Biochemist: The target is a YdhG-like domain-containing protein from Pseudonocardiaceae.

Target sequence: MFRVEASSLAEYFAYDPIREQDLRAVDEVIRAAAPGLERHFFTGTGDGKPGMSIRMIGYGSFQYRVKASRDPIDWPVVSLALQKNYFSLYVSVVEDGDYLLSQYAGRLGKVKVAHNCARFVKAADLDTGTLAELVRRIETGLAAGELELRYGRTKKD

Starting minibinder: GLSVDALIDLVDPYIWHLLTMDPDAEPEAKEFERQLKGARRQAEAARRRGNIDEDSPEMRQIREELRQILDAVREFQRQKERQ

The predicted pose of the binder on its target:
């Protein structure tokens, strides 16, 4: 896992100056299309939990539980992460037993989609109209109670 | 103590995280996944034989195996965090 040594969103955006403009461009698309998914700096789930020190830009928040734990685990609805040689967009939303992102895989541009994740090298690789459509549908669909929030396997996984 | 099903539900998110968010860990994550699926199959087979008591010797052994998988996957995650 690529580790970004940042303690704030400002530091996260500035972490890799070569890619800062691309990261900000993708962030702006998400914020403009889905302002109700409140942006925050996600710093992980805590020691011993899945994803304990992953750092990424989060949009919206929910909690999931495992049966054996008293403590719910906070996770972003949508998140954008710096990786070593690419960006990851995570979408923790399921419709009809599959991650919603799968419905958009053919339209998102020069992107590799698997499970809850879309991977791309630069902002220009994304079809920004399609990204805006996706996150807007997430915001509207969650407000309407029509979408399921999930971090974990689906029946198709 | 946790049941077999509760232990499976506790272990699985760690494996899922490694498979989806850490491509460098894929071989190790797939091995953990094989172990988890094996334990699940053993529990299903025991239940088909009518052995549903969590404290039976067979179910105790499956639960101990699941605890070992949990400890191993959490330690692997900690080691990855230190790199």
């Amino acid at each position: 896992m690529f580790r970004v040594e940042a303690s704030s969103l400002a530091e996260y955006f500035a972490y890799d100056p070569i890619r800062e403009q691309d990261l900000r461009a993708v962030d702006e698309v998400i914020r403009a299309a889905a302002p109700g998914l409140e942006r925050h700096f996600f710093t992980g789930t805590g020691d011993g939990k899945p994803g304990m020190s992953i750092r990424m830009i989060g949009y919206g928040s929910f909690q999931y539980r495992v049966k054996a734990s008293r403590d719910p685990i906070d996770w972003p609805v949508v998140s954008l992460a710096l990786q070593k040689n690419y960006f990851s967009l995570y979408v923790s939303v399921v419709e009809d037993g599959d991650y919603l992102l799968s419905q958009y895989a053919g339209r998102l541009g020069k992107v590799k989609v698997a499970h809850n994740c879309a991977r791309f090298v630069k902002a220009a690789d994304l079809d920004t109209g399609t990204l805006a459509e996706l996150v807007r549908r997430i915001e509207t669909g969650l407000a309407a109670g029509e979408l399921e929030l999930r971090y974990g396997r689906t029946k198709k996984d | 103590g946790l049941s077999v099903d509760a232990l499976i539900d506790l272990v699985d998110p760690y494996i899922w995280h490694l498979l989806t968010m850490d491509p460098d860990a894929e071989p190790e994550a797939k091995e953990f996944e094989r172990q988890l699926k094996g334990a699940r199959r053993q529990a299903e087979a025991a239940r088909r034989r009518g052995n549903i008591d969590e404290d039976s010797p067979e179910m105790r052994q499956i639960r101990e195996e699941l605890r070992q998988i949990l400890d191993a996957v959490r330690e692997f995650q900690r080691q990855k965090e230190r790199q």

Structural biologist: All structures and binding changes here are computed predictions, not laboratory measurements.

Biochemist: The first round changes the binder's first helix: Y to I at position 14 and W to N at position 16. Y14 lies against the target's G48 to P50, and W16 against Y99, H115, Y151 to R153 and D157. What happens?

Structural biologist: Predicted affinity is far lower, and the binder has no reliable placement. Losing both aromatic surfaces probably removes too much packing. The starting design remains the reference.

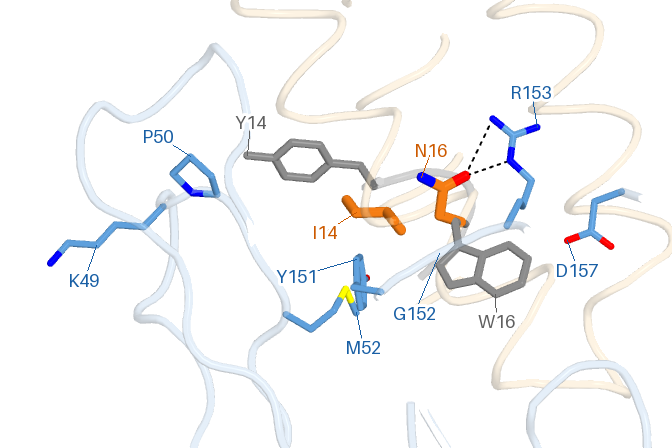
Y to I at position 14 and W to N at 16 near target P50 and Y151, with old side chains gray, new ones orange and target residues blue. Dashes in these pictures mark polar contacts in a single prediction; the text follows the consensus of the predictions, so the two can differ.

Biochemist: Next come P to H at position 13, T to V at 20, M to H at 21 and P to M at 23. In the target, P13 touches P50 and V66; T20, H115 and R119; M21, I54, W75 and Y90; and P23, R119.

Structural biologist: This outperforms in silico and becomes the reference. H13 hydrogen-bonds to target Y64, V20 packs on Y90, H21 hydrogen-bonds to Y90 and Y151, and M23 reaches Y86. Histidine may suit these tyrosines because it can both pack and bond, but the substitutions share the credit.

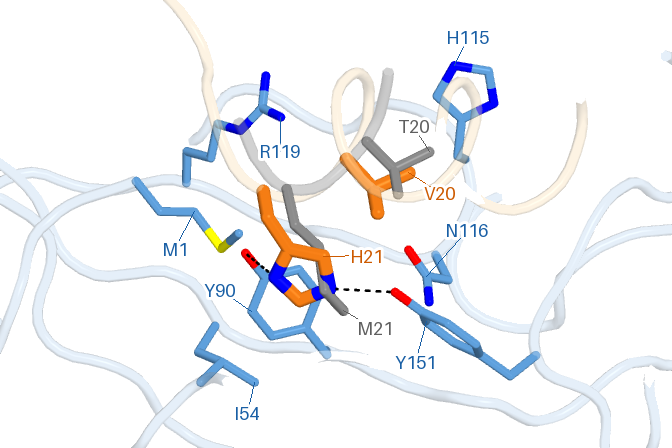
M to H at position 21 and T to V at 20, near target Y90, H115 and Y151.

Biochemist: What about L to D at position 10 and W to Y at 16? L10 touches target A68, while W16 spans Y99, N116 and Y151 to R153.

Structural biologist: Predicted affinity is lower. D10 bonds to the target backbone at K67 and A68, but Y16 misses Y99 and N116. The smaller ring or the lost leucine packing may outweigh those bonds.

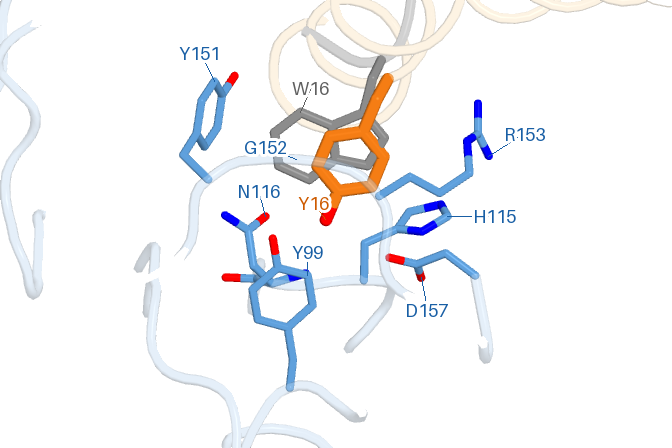
W to Y at position 16, near target Y99, H115 and Y151.

Biochemist: Now D to S at positions 5 and 12, L to F at 19 and D to A at 22. D5 grazes target K67, D12 salt-bridges R153, L19's backbone bonds to R119, and D22 bonds to M1's backbone.

Structural biologist: In silico it performs about the same, so the reference stays. The serines hydrogen-bond to K67 and R153, F19 keeps the backbone bond, and A22 only brushes M1. Those aspartates appear replaceable.

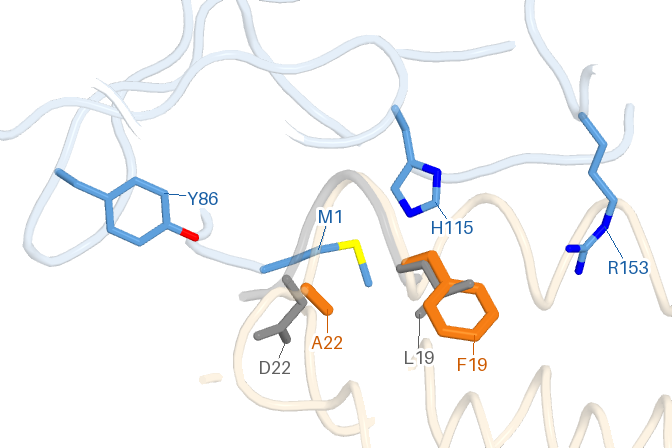
L to F at position 19 and D to A at 22, near target M1, H115 and R153.

Biochemist: And L to P at position 19 with M to Y at 23? Both contact target R119, and M23, in a loop, also meets Y86.

Structural biologist: The pair underperforms heavily in silico. The backbone bonds survive and Y23 adds a bond to target K112, so contacts don't explain it. Proline may strain the helix.

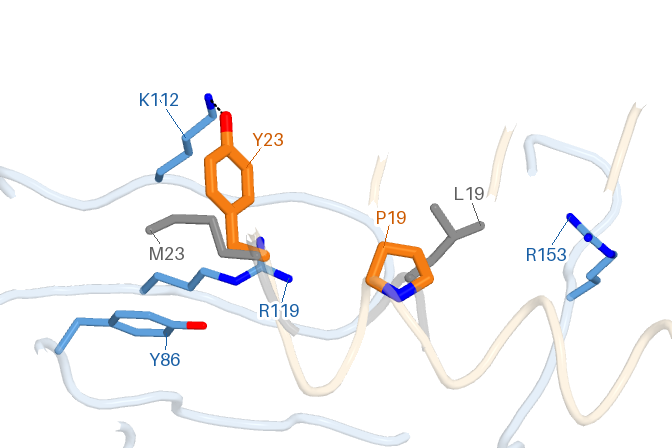
M to Y at position 23 and L to P at 19, near target Y86, K112 and R119.

Biochemist: Then H to P at position 17 and H to M at 21. Both histidines hydrogen-bond to target Y151, and H21 to Y90 too.

Structural biologist: Predicted affinity drops. P17 packs on target M52 and M21 packs broadly, but the tyrosine bonds vanish. Nonpolar contact seems a poor replacement, and proline may also disturb the helix.

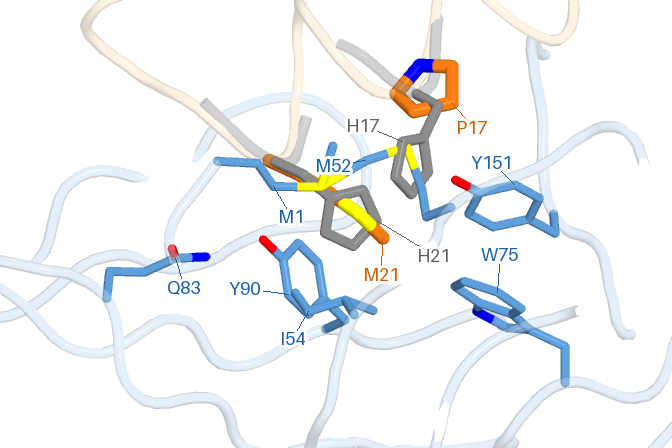
H to M at position 21 and H to P at 17, near target M52, Y90 and Y151.

Biochemist: How about D to W at position 9 and E to M at 81? D9 bonds to target K67's backbone, and E81, in the third helix, touches M1.

Structural biologist: That underperforms in silico. W9 packs on V66 and K67 without the bond, while M81 adds R3 and S53. Removing acids near the target's basic residues may cost more than the packing returns.

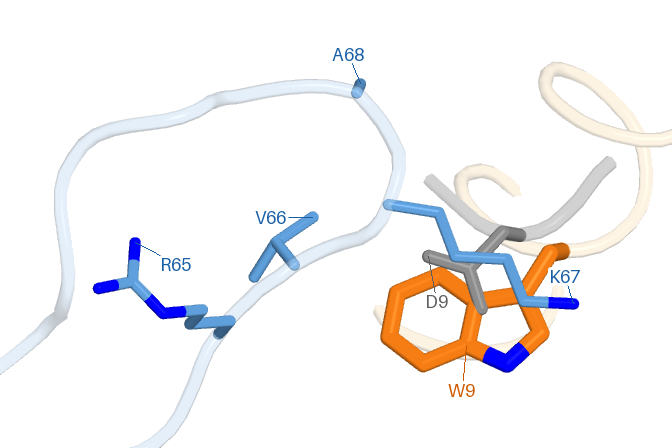
D to W at position 9, beside target V66, K67 and A68.

Biochemist: Next are L to F at position 2, which touches target A68, and E to N at 33, which salt-bridges R153 from the second helix.

Structural biologist: Predicted affinity is essentially unchanged, and neither is kept. F2 still meets A68 and N33 hydrogen-bonds to R153, so that salt bridge looks optional.

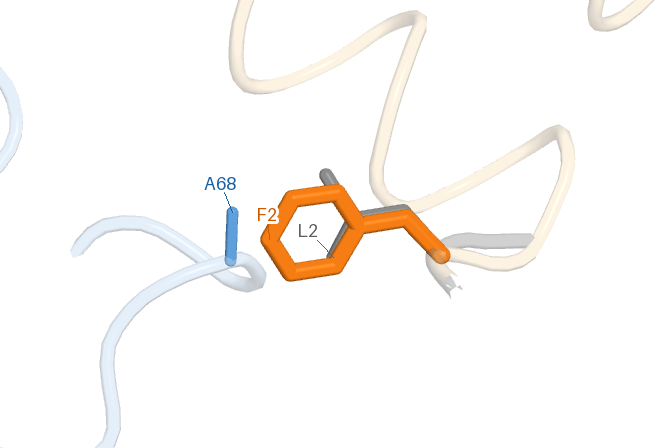
L to F at position 2, beside target A68.

Biochemist: What of D to E at position 9 and H to N at 17? D9 holds target K67's backbone; H17 packs on M1 and M52 and bonds to Y151.

Structural biologist: Predicted affinity is higher, giving a new reference. E9 keeps its bond and reaches V66, and N17 keeps the Y151 bond. The smaller asparagine may let its neighbours settle, as V20 gains target Y151 and H21 gains M52 and W75, though either substitution could be responsible.

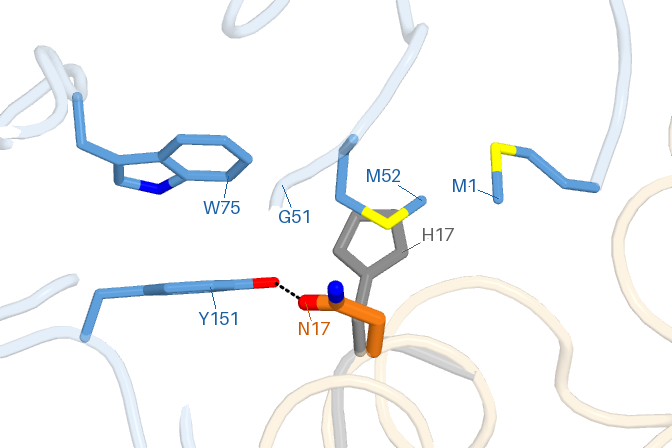
H to N at position 17, near target M1, M52 and Y151.

Biochemist: Now Y to H at position 14, which rests on target P50, and Q to R at 68, which has no lasting target contact.

Structural biologist: The design holds level in silico and is set aside. H14 still rests on P50 and R68 finds no steady partner, suggesting a smaller ring suffices at 14.

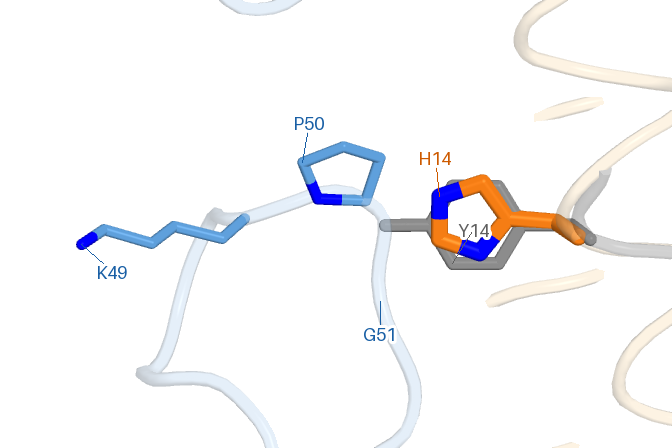
Y to H at position 14, near target K49, P50 and G51.

Biochemist: Then L to K at position 10 and V to I at 20. L10 packs on target P50 and A68; V20 packs on H115 and Y151, with backbone bonds to Y90 and R119.

Structural biologist: Predicted affinity falls sharply. K10 loses P50, while I20 packs on Y90 but loses its bond there and the Y151 contact. Lysine may suit a nonpolar patch poorly, and isoleucine may crowd its site.

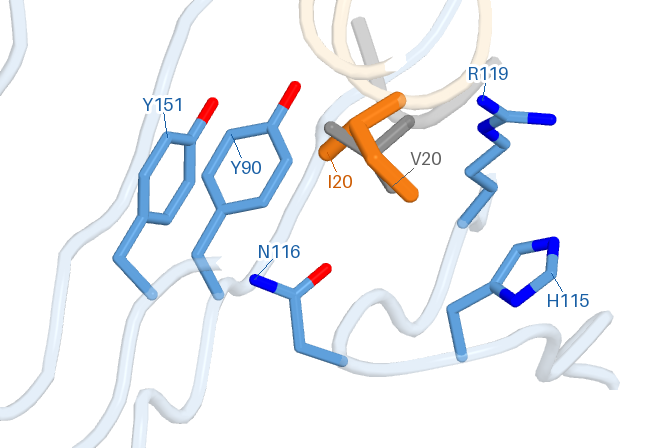
V to I at position 20, near target Y90, H115 and Y151.

Biochemist: Consider L to F at position 10, L to I at 19, D to Q at 22 and E to D at 81. L10 meets target P50 and A68, L19 bonds to R119, D22 bonds to M1, and E81 skims M1, R3 and S53.

Structural biologist: It underperforms by a wide margin in silico. F10 keeps its partners and D81 grazes M1, but I19 and Q22 lose their bonds, as does H21 with target Q83's backbone. The helix end may shift, though no single cause is isolated.

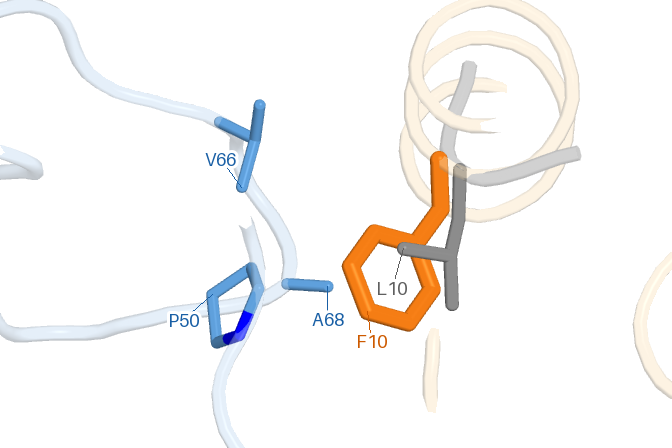
L to F at position 10, near target P50, V66 and A68.

Biochemist: And H to E at position 13 with W to Q at 16? H13 bonds to target P50 and Y64 and packs on V66 and Y151; W16 covers Y99, H115, N116, Y151 and G152.

Structural biologist: Predicted affinity is much lower, with no dependable bound arrangement. Flexible polar side chains probably cannot replace rings against this aromatic surface.

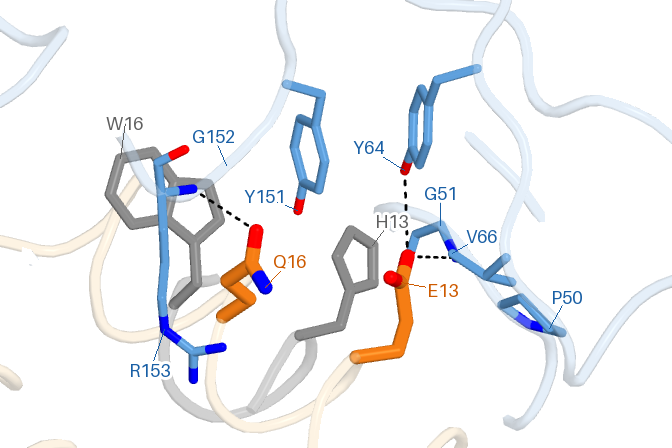
H to E at position 13 and W to Q at 16, near target Y64, V66 and Y151.

Biochemist: What about L to M at position 10, beside target P50 and A68, and H to F at 13, where histidine bonds to P50 and Y64?

Structural biologist: This underperforms in silico. M10 loses P50, and F13 packs from P50 across to Y151 but cannot hydrogen-bond. Either loss might matter.

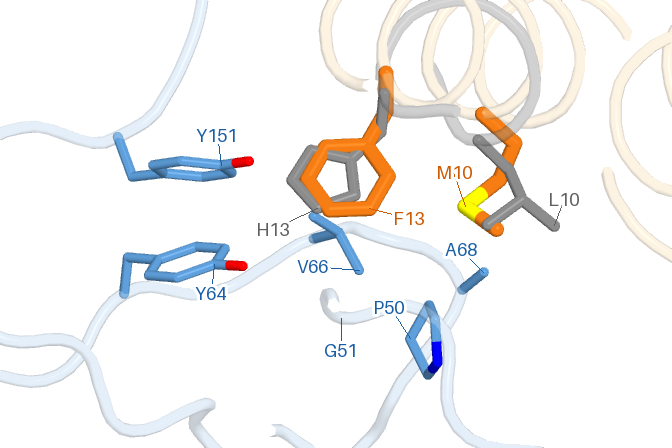
H to F at position 13 and L to M at 10, near target P50, Y64 and A68.

Biochemist: Now H to F at position 13 comes with V to I at 20, replacing the partners of target Y64 and H115.

Structural biologist: Again predicted affinity is lower. F13 packs as before, and I20 loses the backbone bond to target R119. The recurrence suggests position 13 benefits from a polar ring, but phenylalanine never appears alone.

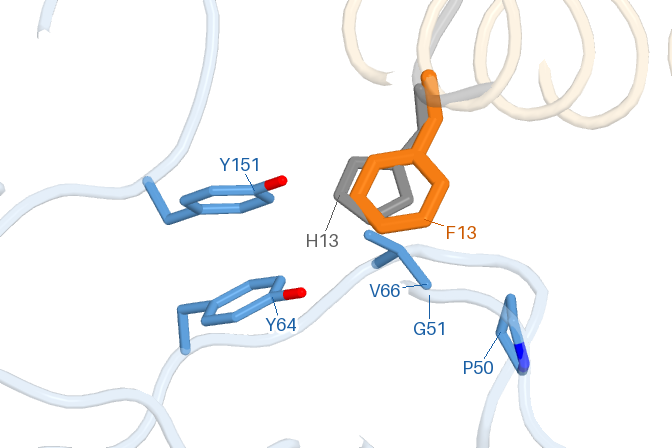
H to F at position 13, near target P50, Y64 and Y151.

Biochemist: Next, E to F at position 9 and N to I at 17. The old residues bond to target K67's backbone and Y151, respectively.

Structural biologist: The result underperforms markedly in silico. F9 packs on V66 and K67, and I17 on G51, M52 and Y151, but both bonds disappear. That probably leaves polar target groups covered without partners.

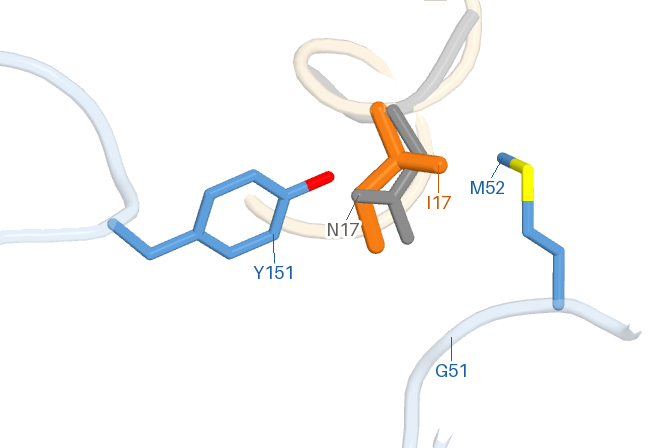
N to I at position 17, near target G51, M52 and Y151.

Biochemist: How about L to K at position 2, on target A68, and E to V at 81, only loosely near M1, R3 and S53?

Structural biologist: Predicted affinity declines. K2 still touches A68, V81 packs on M1 and R3, and new bonds form elsewhere, so contacts offer no clear explanation.

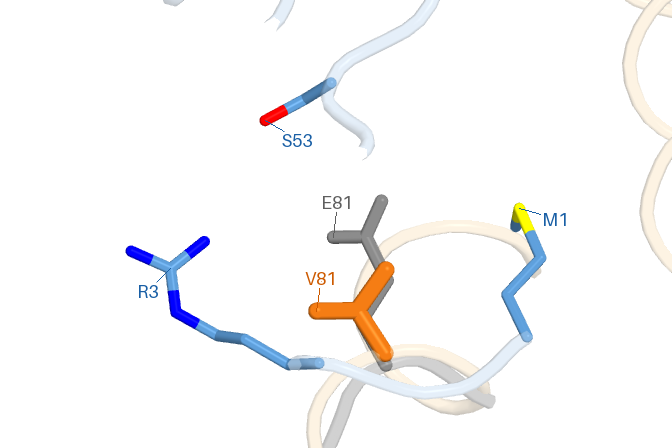
E to V at position 81, near target M1, R3 and S53.

Biochemist: Then Y to H at position 14 and R to L at 74. Y14 rests on target P50, and R74, in the third helix, now lacks a steady partner.

Structural biologist: This outperforms in silico and becomes the reference. L74 packs on target G48, H14 bonds to K49's backbone, and H13 and N17 bond to G51's, although H13 loses its Y64 bond. H14 gave no gain alongside R68, so leucine, alone or with H14, probably helps seat this target loop.

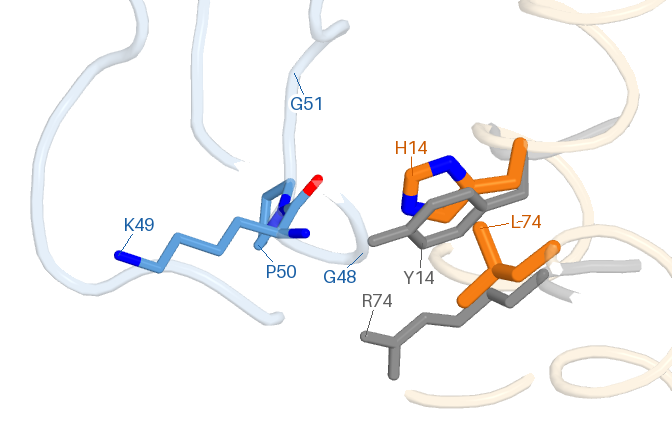
Y to H at position 14 and R to L at 74, beside target G48 to G51.

Biochemist: Which design is best overall?

Structural biologist: That one, with far higher predicted affinity than the start and a confidently modelled interface. It carries E9, H13, H14, N17, V20, H21, M23 and L74.

Final sequence: GLSVDALIELVDHHIWNLLVHDMDAEPEAKEFERQLKGARRQAEAARRRGNIDEDSPEMRQIREELRQILDAVLEFQRQKERQ

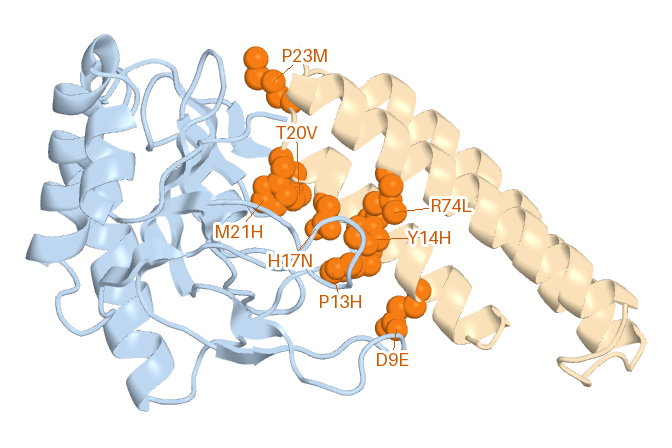
The final complex, with target pale blue, binder pale orange and side chains that differ from the start as orange spheres.

Biochemist: So what does this target want?

Structural biologist: The predictions favor an interface carried by the binder's first helix. They favor tryptophan at 16 against target Y99, H115 and Y151, leucine at 10 against P50 and A68, and compact valine at 20. Elsewhere they favor side chains that both pack and hydrogen-bond: glutamate at 9 for target K67's backbone, histidine at 13 and asparagine at 17 around G51 and Y151, and histidine at 21 for Y90 and Y151. Binder H14 and L74 suit the target's G48 loop, while M23 meets Y86 and R119.

Substitutions always come in groups, so individual preferences are inferences. Still, the predictions argue against shrinking W16, replacing L10, enlarging V20, putting proline at 17 or 19, or trading the hydrogen bonds at 9, 13, 17 and 21 for nonpolar packing.